# Replacements in a minibinder against a DUF309 protein

The target is a DUF309 domain-containing protein from Bacillales.

Target sequence: MHSVPLPDQYLQFIEKFNAGEYYECHDLLEEIWMEDKSDKFLQGLLQLSVGLYHREYGNIKGARWMFGNARKYLSRYQPVHWGIDVSEVIAYIATCEAALPESDTISYAEAKNEAFPLYRLQIIHR

Starting binder sequence: MTLKEIKDRAVNVIGLKIDDSVDSRLEKIQEAGEADDFLLFAAGNLRKIGDLAEAIEKYERKSAR

Folding the sequences together gives this model.
Amino acid sequence: MHSVPLPDQYLQFIEKFNAGEYYECHDLLEEIWMEDKSDKFLQGLLQLSVGLYHREYGNIKGARWMFGNARKYLSRYQPVHWGIDVSEVIAYIATCEAALPESDTISYAEAKNEAFPLYRLQIIHR
Amino acid sequence: MTLKEIKDRAVNVIGLKIDDSVDSRLEKIQEAGEADDFLLFAAGNLRKIGDLAEAIEKYERKSAR
């Protein structure tokens, strides 16, 4: 299948996401998203990235809020959109939600030392 | 979403410091239907913003037409 070229920022987002650099993911996606905030696919990915970033700094309440919204907004783009398996990403978000501790916050050290679900984004090339 | 709810999320969920006298600027965002967009922007930019007034200013600049 031949697709339209994806924006450089989106491809860089994929690389940063797979490197676990979630704040940088938000930076890259935000530049695209702010030009058209009606793009709910980019919004969902942005919220996933922000949720992971907040969890890394111990803000569990913020992470939970972002993951819930991300799952909601991405649901419309199943099964595949912009080269990624969206159904799989939604399942990953659900796994993240289930893995969050019950407390509203945890310490930064605790966040860094506790295992948390990982996912590798793959672009489907033709 | 009410102004009180926007402020509560910005402060208590996102972690921004409260600034004086932001109500009129937040009201513009609220009336435009952009409260959720603003809160997402603020949550994402915590390394670059310290308080609610700064979050509003940066959001408005990035949303500039």

Every structure here is a computational prediction, and every outcome is calculated from the modelled interface rather than measured.

## p.Asn45His and p.Gly50Asn

Making p.Asn45His and p.Gly50Asn in the starting binder, our baseline, sends computed binding far down. Binder Asn45, in helix 3, hydrogen-bonds to target Glu30, while the binder's loop residue Gly50 has no consistent contact. The mutant cannot be placed reliably on the target, so its contacts are unknown. Histidine may fit poorly where the smaller amide sits, or the loop may need glycine's flexibility. Neither replacement is kept.

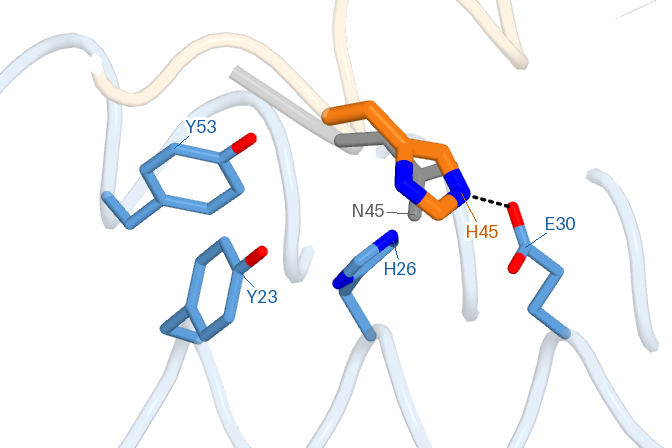
Binder p.Asn45His (old side chain gray, new orange) is shown with target Tyr23, His26, Glu30 and Tyr53 (blue). These views use one predicted model apiece and draw its polar contacts as dashes; the text follows the consensus of the predictions, so the two can differ.

## p.Arg9Leu and p.Tyr59Arg

With p.Arg9Leu and p.Tyr59Arg, computed binding drops sharply, and the baseline stands. Binder Arg9 in helix 1 rests against target Trp65, and binder Tyr59 in helix 4 against target Met34. The mutant's position is uncertain. Arginine may be a poorer partner for methionine than an aromatic ring, but this pair cannot separate the two effects.

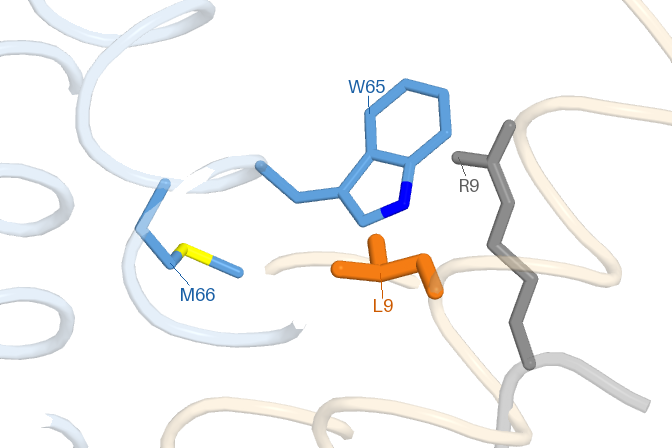
Binder p.Arg9Leu is shown with target Trp65 and Met66.

## p.Arg9Leu and p.Val13Asn

Pairing p.Arg9Leu with p.Val13Asn sends computed binding far up, making this mutant the baseline. Both helix 1 positions keep their partners. Binder Leu9 lies against target Trp65, and binder Asn13, like the valine, meets target Lys61 and Trp65 and makes a backbone hydrogen bond to target Asn59. Binder Tyr59 loses contact with target Met34.

These contacts do not explain the gain. Leucine may suit the tryptophan ring, and asparagine its polar surroundings. Because Leu9 is tolerated here, p.Tyr59Arg becomes the likelier cause of the previous drop.

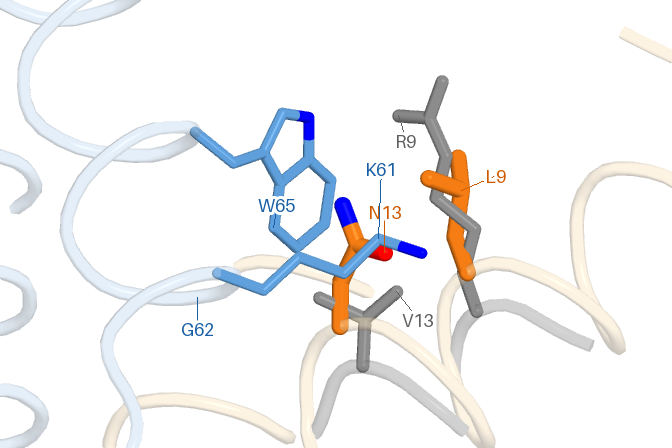
Binder p.Val13Asn and p.Arg9Leu appear with target Lys61, Gly62 and Trp65.

## p.Asn13Glu and p.Leu39Tyr

The replacements p.Asn13Glu and p.Leu39Tyr lower computed binding greatly and are discarded. Binder Asn13 and Leu39, the latter in helix 3, both touch target Trp65, but the mutant has no dependable placement. Added charge or bulk around that ring could be responsible.

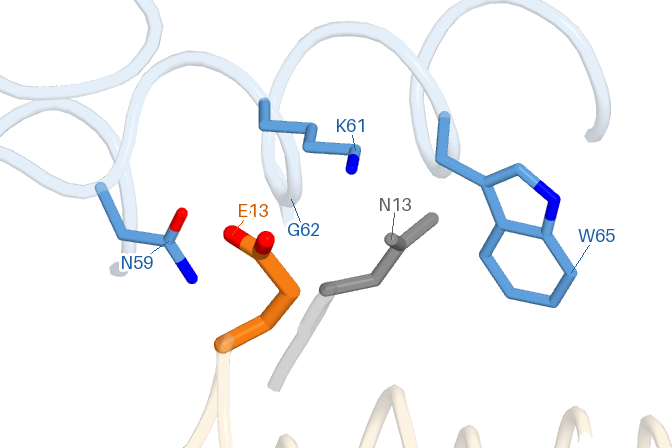
Binder p.Asn13Glu appears with target Asn59, Lys61, Gly62 and Trp65.

## p.Val22Thr and p.Asn45His

When p.Val22Thr accompanies p.Asn45His, computed binding goes far down, leaving the baseline unchanged. Binder Val22 lies in a loop without lasting target contact. No reliable complex emerges, but suspicion falls on disturbing the hydrogen bond from binder Asn45 to target Glu30.

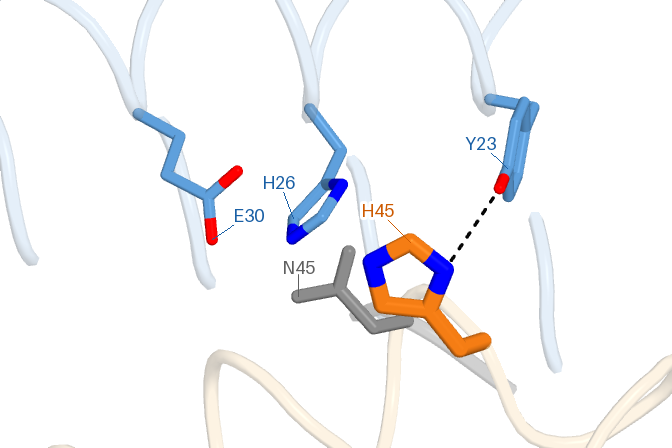
Binder p.Asn45His is drawn with target Tyr23, His26 and Glu30.

## p.Leu16Phe and p.Asn45His

Combining p.Leu16Phe with p.Asn45His cuts computed binding steeply, and neither is retained. Binder Leu16 is another loop residue with no regular target partner, and the mutant's placement is again unresolved. His45 is the common thread across these pairings, although it has not been isolated.

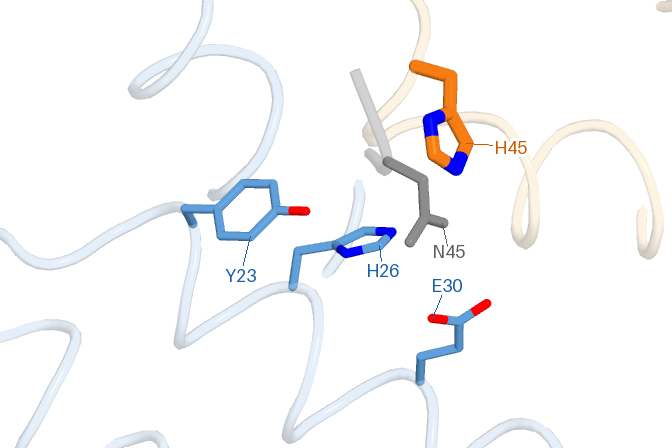
Target Tyr23, His26 and Glu30 accompany binder p.Asn45His.

## p.Asp20Ser and p.Lys62Leu

After p.Asp20Ser and p.Lys62Leu, computed binding is about level, so the baseline stays. Binder loop position 20 has no stable contact with either side chain. Binder Lys62, in helix 4, forms a salt bridge with target Glu30 and leans on target Met34, whereas leucine only grazes that methionine. The salt bridge seems dispensable, perhaps because pairing charges barely repays the cost of taking them from water.

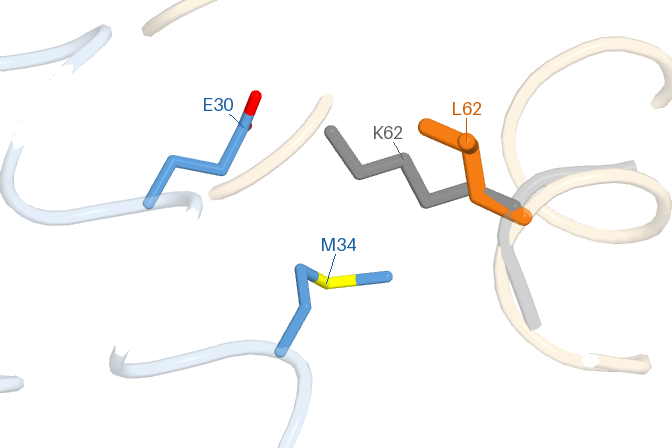
Binder p.Lys62Leu is shown with target Glu30 and Met34.

## p.Leu40Gln and p.Ala43Ser

The mutant carrying p.Leu40Gln and p.Ala43Ser shows a large fall in computed binding and is dropped. In helix 3, binder Leu40 nestles among target Trp33, Gln43, Leu46, Gln47 and Met66, while binder Ala43 makes a backbone hydrogen bond to target His54. The new contacts cannot be predicted reliably. Burying a polar amide in that largely hydrophobic pocket is probably costly, though serine may contribute.

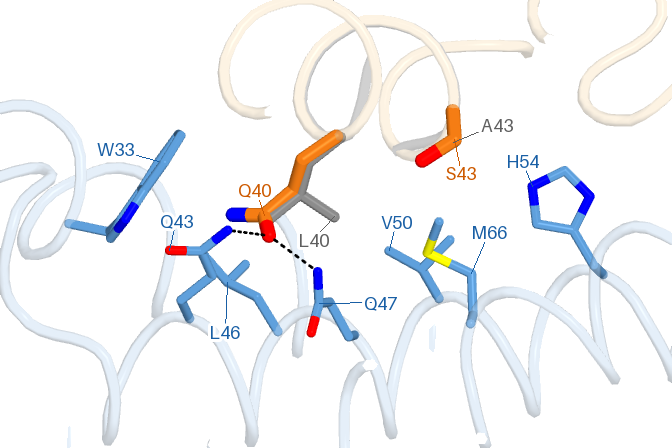
Binder p.Leu40Gln and p.Ala43Ser appear with target Trp33, Gln43, Leu46, Gln47, Val50, His54 and Met66.

## p.Ile14Trp and p.Arg47Tyr

Introducing p.Ile14Trp and p.Arg47Tyr takes computed binding far down, and the baseline holds. Binder Ile14 in helix 1 contacts target Trp65, and binder Arg47 in helix 3 lies against target Tyr23. The mutant finds no convincing fit. Either rigid new ring might crowd the target's own aromatic side chains.

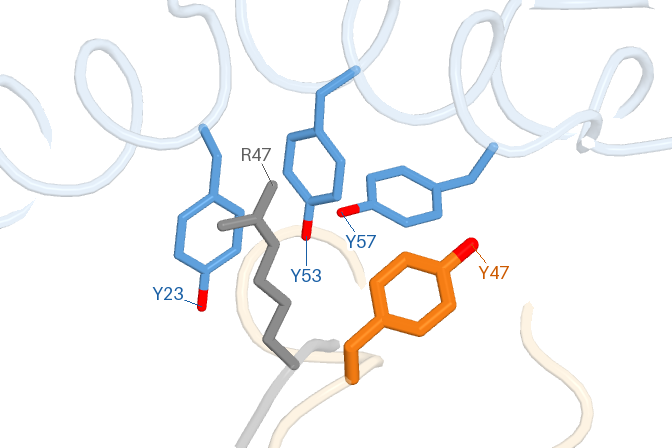
Binder p.Arg47Tyr is drawn with target Tyr23, Tyr53 and Tyr57.

## p.Leu46His

On its own, p.Leu46His raises computed binding and joins the baseline. Binder Leu46, in helix 3, simply rests on target His54. Histidine hydrogen-bonds to target Tyr53 and His54 and sits against both, as well as target Tyr57. A polar ring plausibly suits this patch because it offers a flat face together with hydrogen-bonding atoms. Meanwhile, binder Phe41 gains contact with target Met34, and binder Lys48 trades a salt bridge with target Asp27 for a hydrogen bond to target Tyr23.

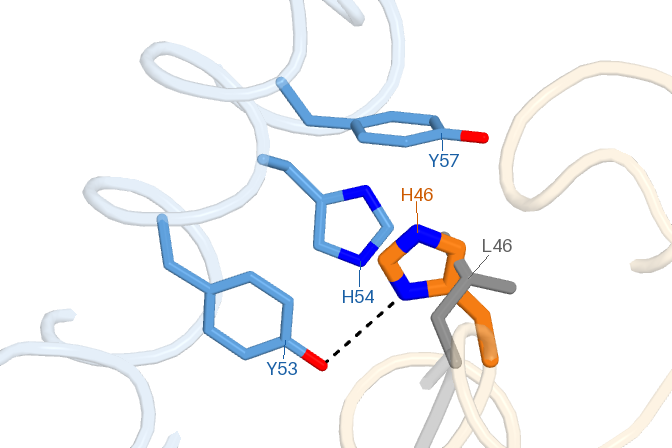
Binder p.Leu46His is shown with target Tyr53, His54 and Tyr57.

## p.Asn13Ile and p.His46Ser

Together, p.Asn13Ile and p.His46Ser drive computed binding sharply down and are set aside. Binder Ile13 preserves the asparagine's contacts, but binder Ser46 loses the histidine's hydrogen bonds and only brushes target Tyr53 and His54. Serine is probably too short for this patch, though isoleucine may share the blame.

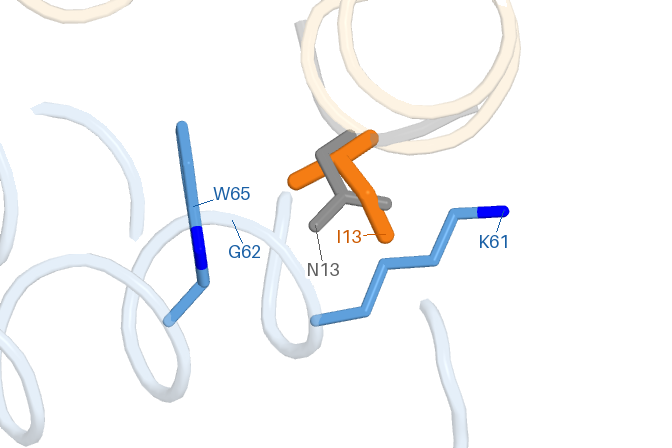
Binder p.Asn13Ile appears with target Lys61, Gly62 and Trp65.

## p.Leu39Ala

The single replacement p.Leu39Ala brings computed binding far down, so leucine stays. Binder Ala39 still touches target Trp65, and binder Ala43 now does too, while binder Lys62 loses target Met34. A methyl group presumably covers less of the ring than leucine does, or supports the binder's own fold less well.

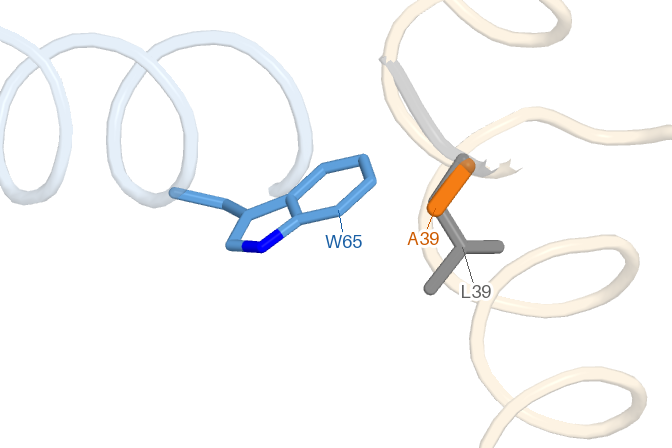
Binder p.Leu39Ala is drawn with target Trp65.

## p.Phe41Lys and p.Asn45His

With p.Phe41Lys and p.Asn45His, computed binding plunges, and the baseline remains. Binder Phe41 in helix 3 lies against target Glu30 and Met34, and binder Asn45 bonds to the same glutamate. Lysine could in principle pair with that acid, yet no trustworthy complex results. The presence of His45 prevents judging lysine separately.

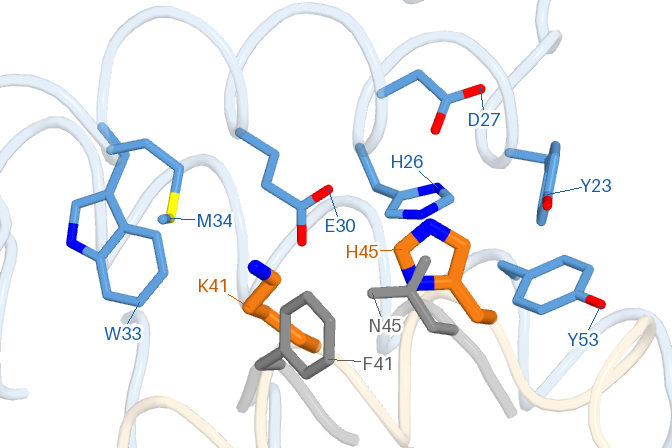
Binder p.Asn45His and p.Phe41Lys appear with target Tyr23, His26, Asp27, Glu30, Trp33, Met34 and Tyr53.

## p.Phe41Trp and p.Lys48Leu

For p.Phe41Trp with p.Lys48Leu, computed binding goes down heavily, and both are discarded. The mutant's placement is doubtful. Tryptophan may be too large for binder Phe41's place beside target Glu30 and Met34. Further along helix 3, a leucine side chain cannot reproduce binder Lys48's hydrogen bond to target Tyr23.

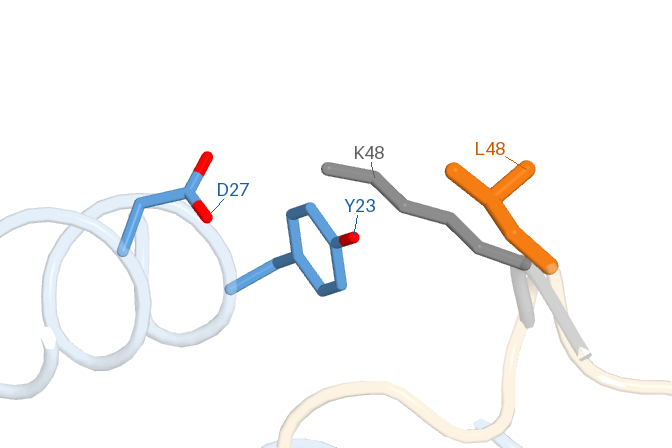
Binder p.Lys48Leu, overlaid on the baseline's pose, appears with target Tyr23 and Asp27.

## p.Arg47Pro

The replacement p.Arg47Pro leaves computed binding essentially unchanged and is not adopted. Binder Arg47 touches target Tyr23 and Tyr53, while proline has no persistent partner. Binder His46 exchanges its hydrogen bonds to target Tyr53 and His54, and its packing against that tyrosine, for a backbone hydrogen bond to it. The contacts do not explain why these losses cost so little, but the arginine appears nonessential.

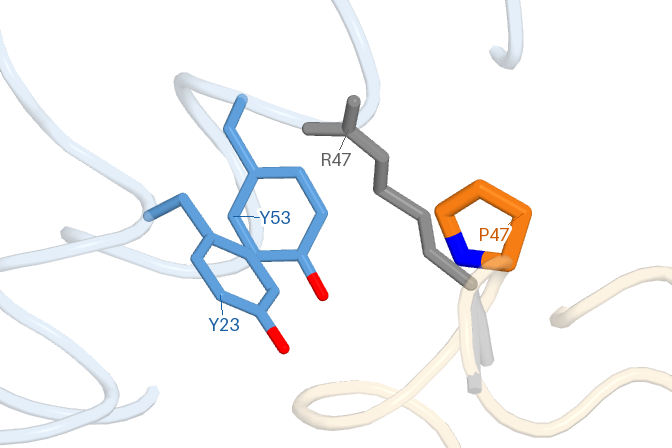
Binder p.Arg47Pro is shown with target Tyr23 and Tyr53.

## p.Asn13Ile

Tested alone, p.Asn13Ile lowers computed binding, so asparagine remains. Both binder residues make the backbone hydrogen bond to target Asn59 and meet target Lys61 and Trp65, leaving the decline unexplained by contacts. Isoleucine, like the original valine, is hydrophobic and branches close to the backbone, which may suit this spot less well.

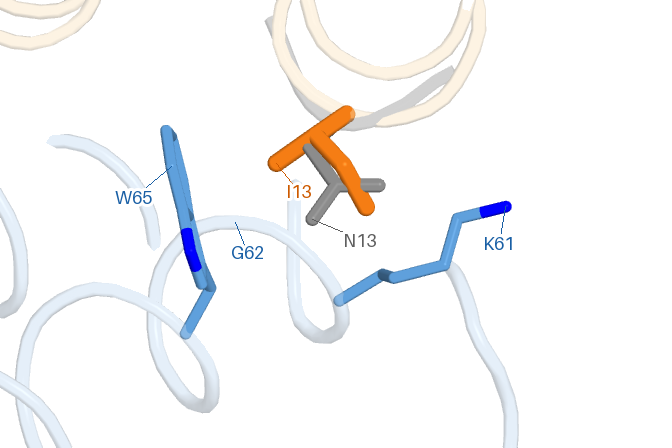
Target Lys61, Gly62 and Trp65 accompany binder p.Asn13Ile.

## p.Leu16Phe and p.Glu34Ile

With p.Leu16Phe and p.Glu34Ile, computed binding goes up, and both enter the baseline. Binder Glu34 in helix 3 only skims target Lys37, and neither new residue contacts the target consistently. Elsewhere, binder Ile14 gains a backbone hydrogen bond to target Asn59, and binder Tyr59 reaches target Lys37. Binder Leu39 and Phe41 lose contact with target Trp65 and Met34 respectively, and binder His46 loses its hydrogen bond to target Tyr53. The benefit may be indirect, through the binder's internal packing, and neither replacement can claim it alone.

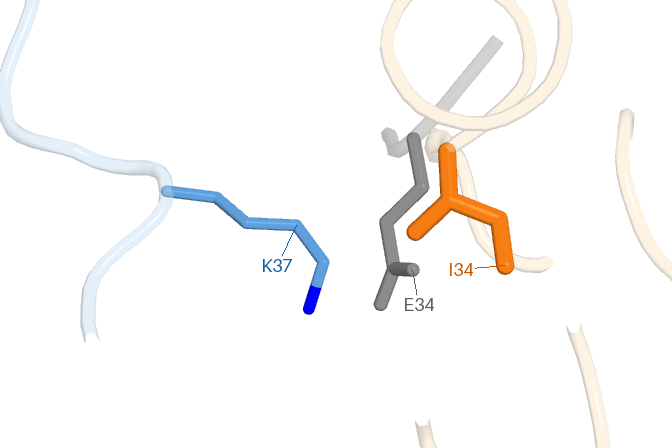
Binder p.Glu34Ile is drawn with target Lys37.

## p.Asn12Asp and p.Asn45Ser

The pair p.Asn12Asp and p.Asn45Ser reduces computed binding and is not kept. Binder position 12, in helix 1, has only glancing contact with target Lys61 before and after. Binder Ser45 lacks asparagine's hydrogen bond to target Glu30 and merely brushes target His26, Glu30 and Tyr53. That missing bond is the likelier cause.

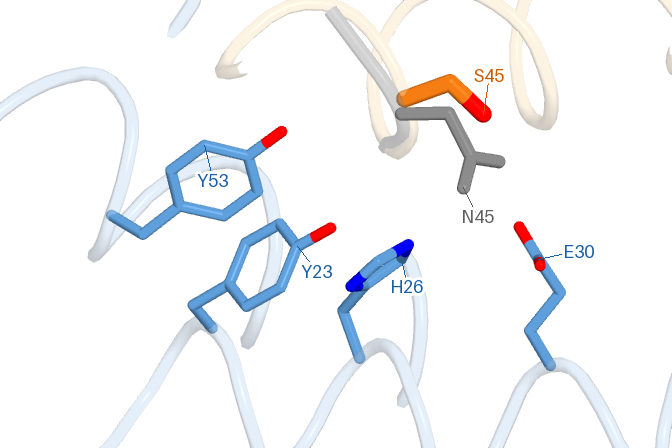
Binder p.Asn45Ser appears with target Tyr23, His26, Glu30 and Tyr53.

## p.Asn13Thr and p.Lys62Phe

Under p.Asn13Thr and p.Lys62Phe, computed binding goes down, and the baseline stands. Binder Thr13 keeps the asparagine's contacts, while binder Phe62 swaps the salt bridge for packing against target Glu30 and Met34. Binder Leu39 regains target Trp65, but binder Tyr59 loses target Met34 and Lys37. Threonine branches like valine and isoleucine, fitting the pattern at position 13, although phenylalanine could also be displacing Tyr59.

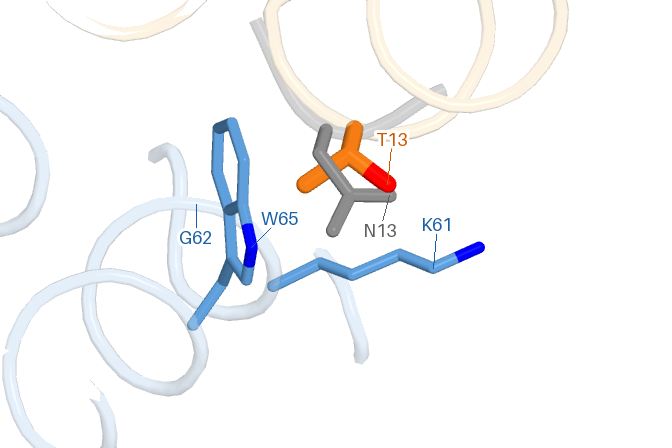
Binder p.Asn13Thr is shown with target Lys61, Gly62 and Trp65.

## The final design and what the predictions favor

The best design carries p.Arg9Leu, p.Val13Asn, p.Leu16Phe, p.Glu34Ile and p.Leu46His. Its interface is confidently modelled, and its computed binding is far above the start.

Final binder sequence: MTLKEIKDLAVNNIGFKIDDSVDSRLEKIQEAGIADDFLLFAAGNHRKIGDLAEAIEKYERKSAR

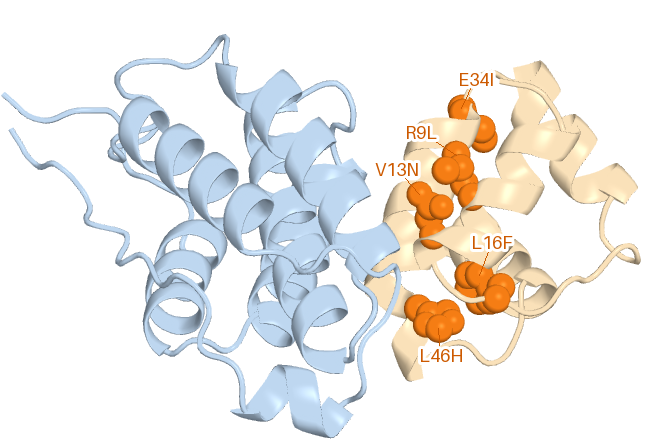
The final complex shows the target in pale blue, the binder in pale orange and the side chains changed from the start as orange spheres.

The predictions favor an interface carried by binder helix 3. Hydrophobic Leu40 occupies the pocket around target Trp33 and Met66, Phe41 and the Asn45 amide meet target Glu30, and small Ala43 and Gly44 supply backbone hydrogen bonds to the patch of target His26, Tyr53 and His54. Binder position 39 prefers leucine to alanine. Position 46 favors histidine over leucine, although its contacts are not among those established in the final model.

In binder helix 1, the favored combination is hydrophobic Leu9 and Ile14 with polar Asn13, gathered around target Trp65. Hydrophobic Phe16 and Ile34 in the binder are favored as a pair, while its Arg47 and Lys62 each tolerate at least one alternative.

The predictions argue against histidine or serine at binder position 45, a polar residue at 40, and side chains that branch near the backbone at 13. They also suggest caution with larger rings at 14, 39 and 41, or arginine at 59. Most of these warnings rest on paired replacements, so they are less certain than the predicted costs of p.Leu39Ala and p.Asn13Ile.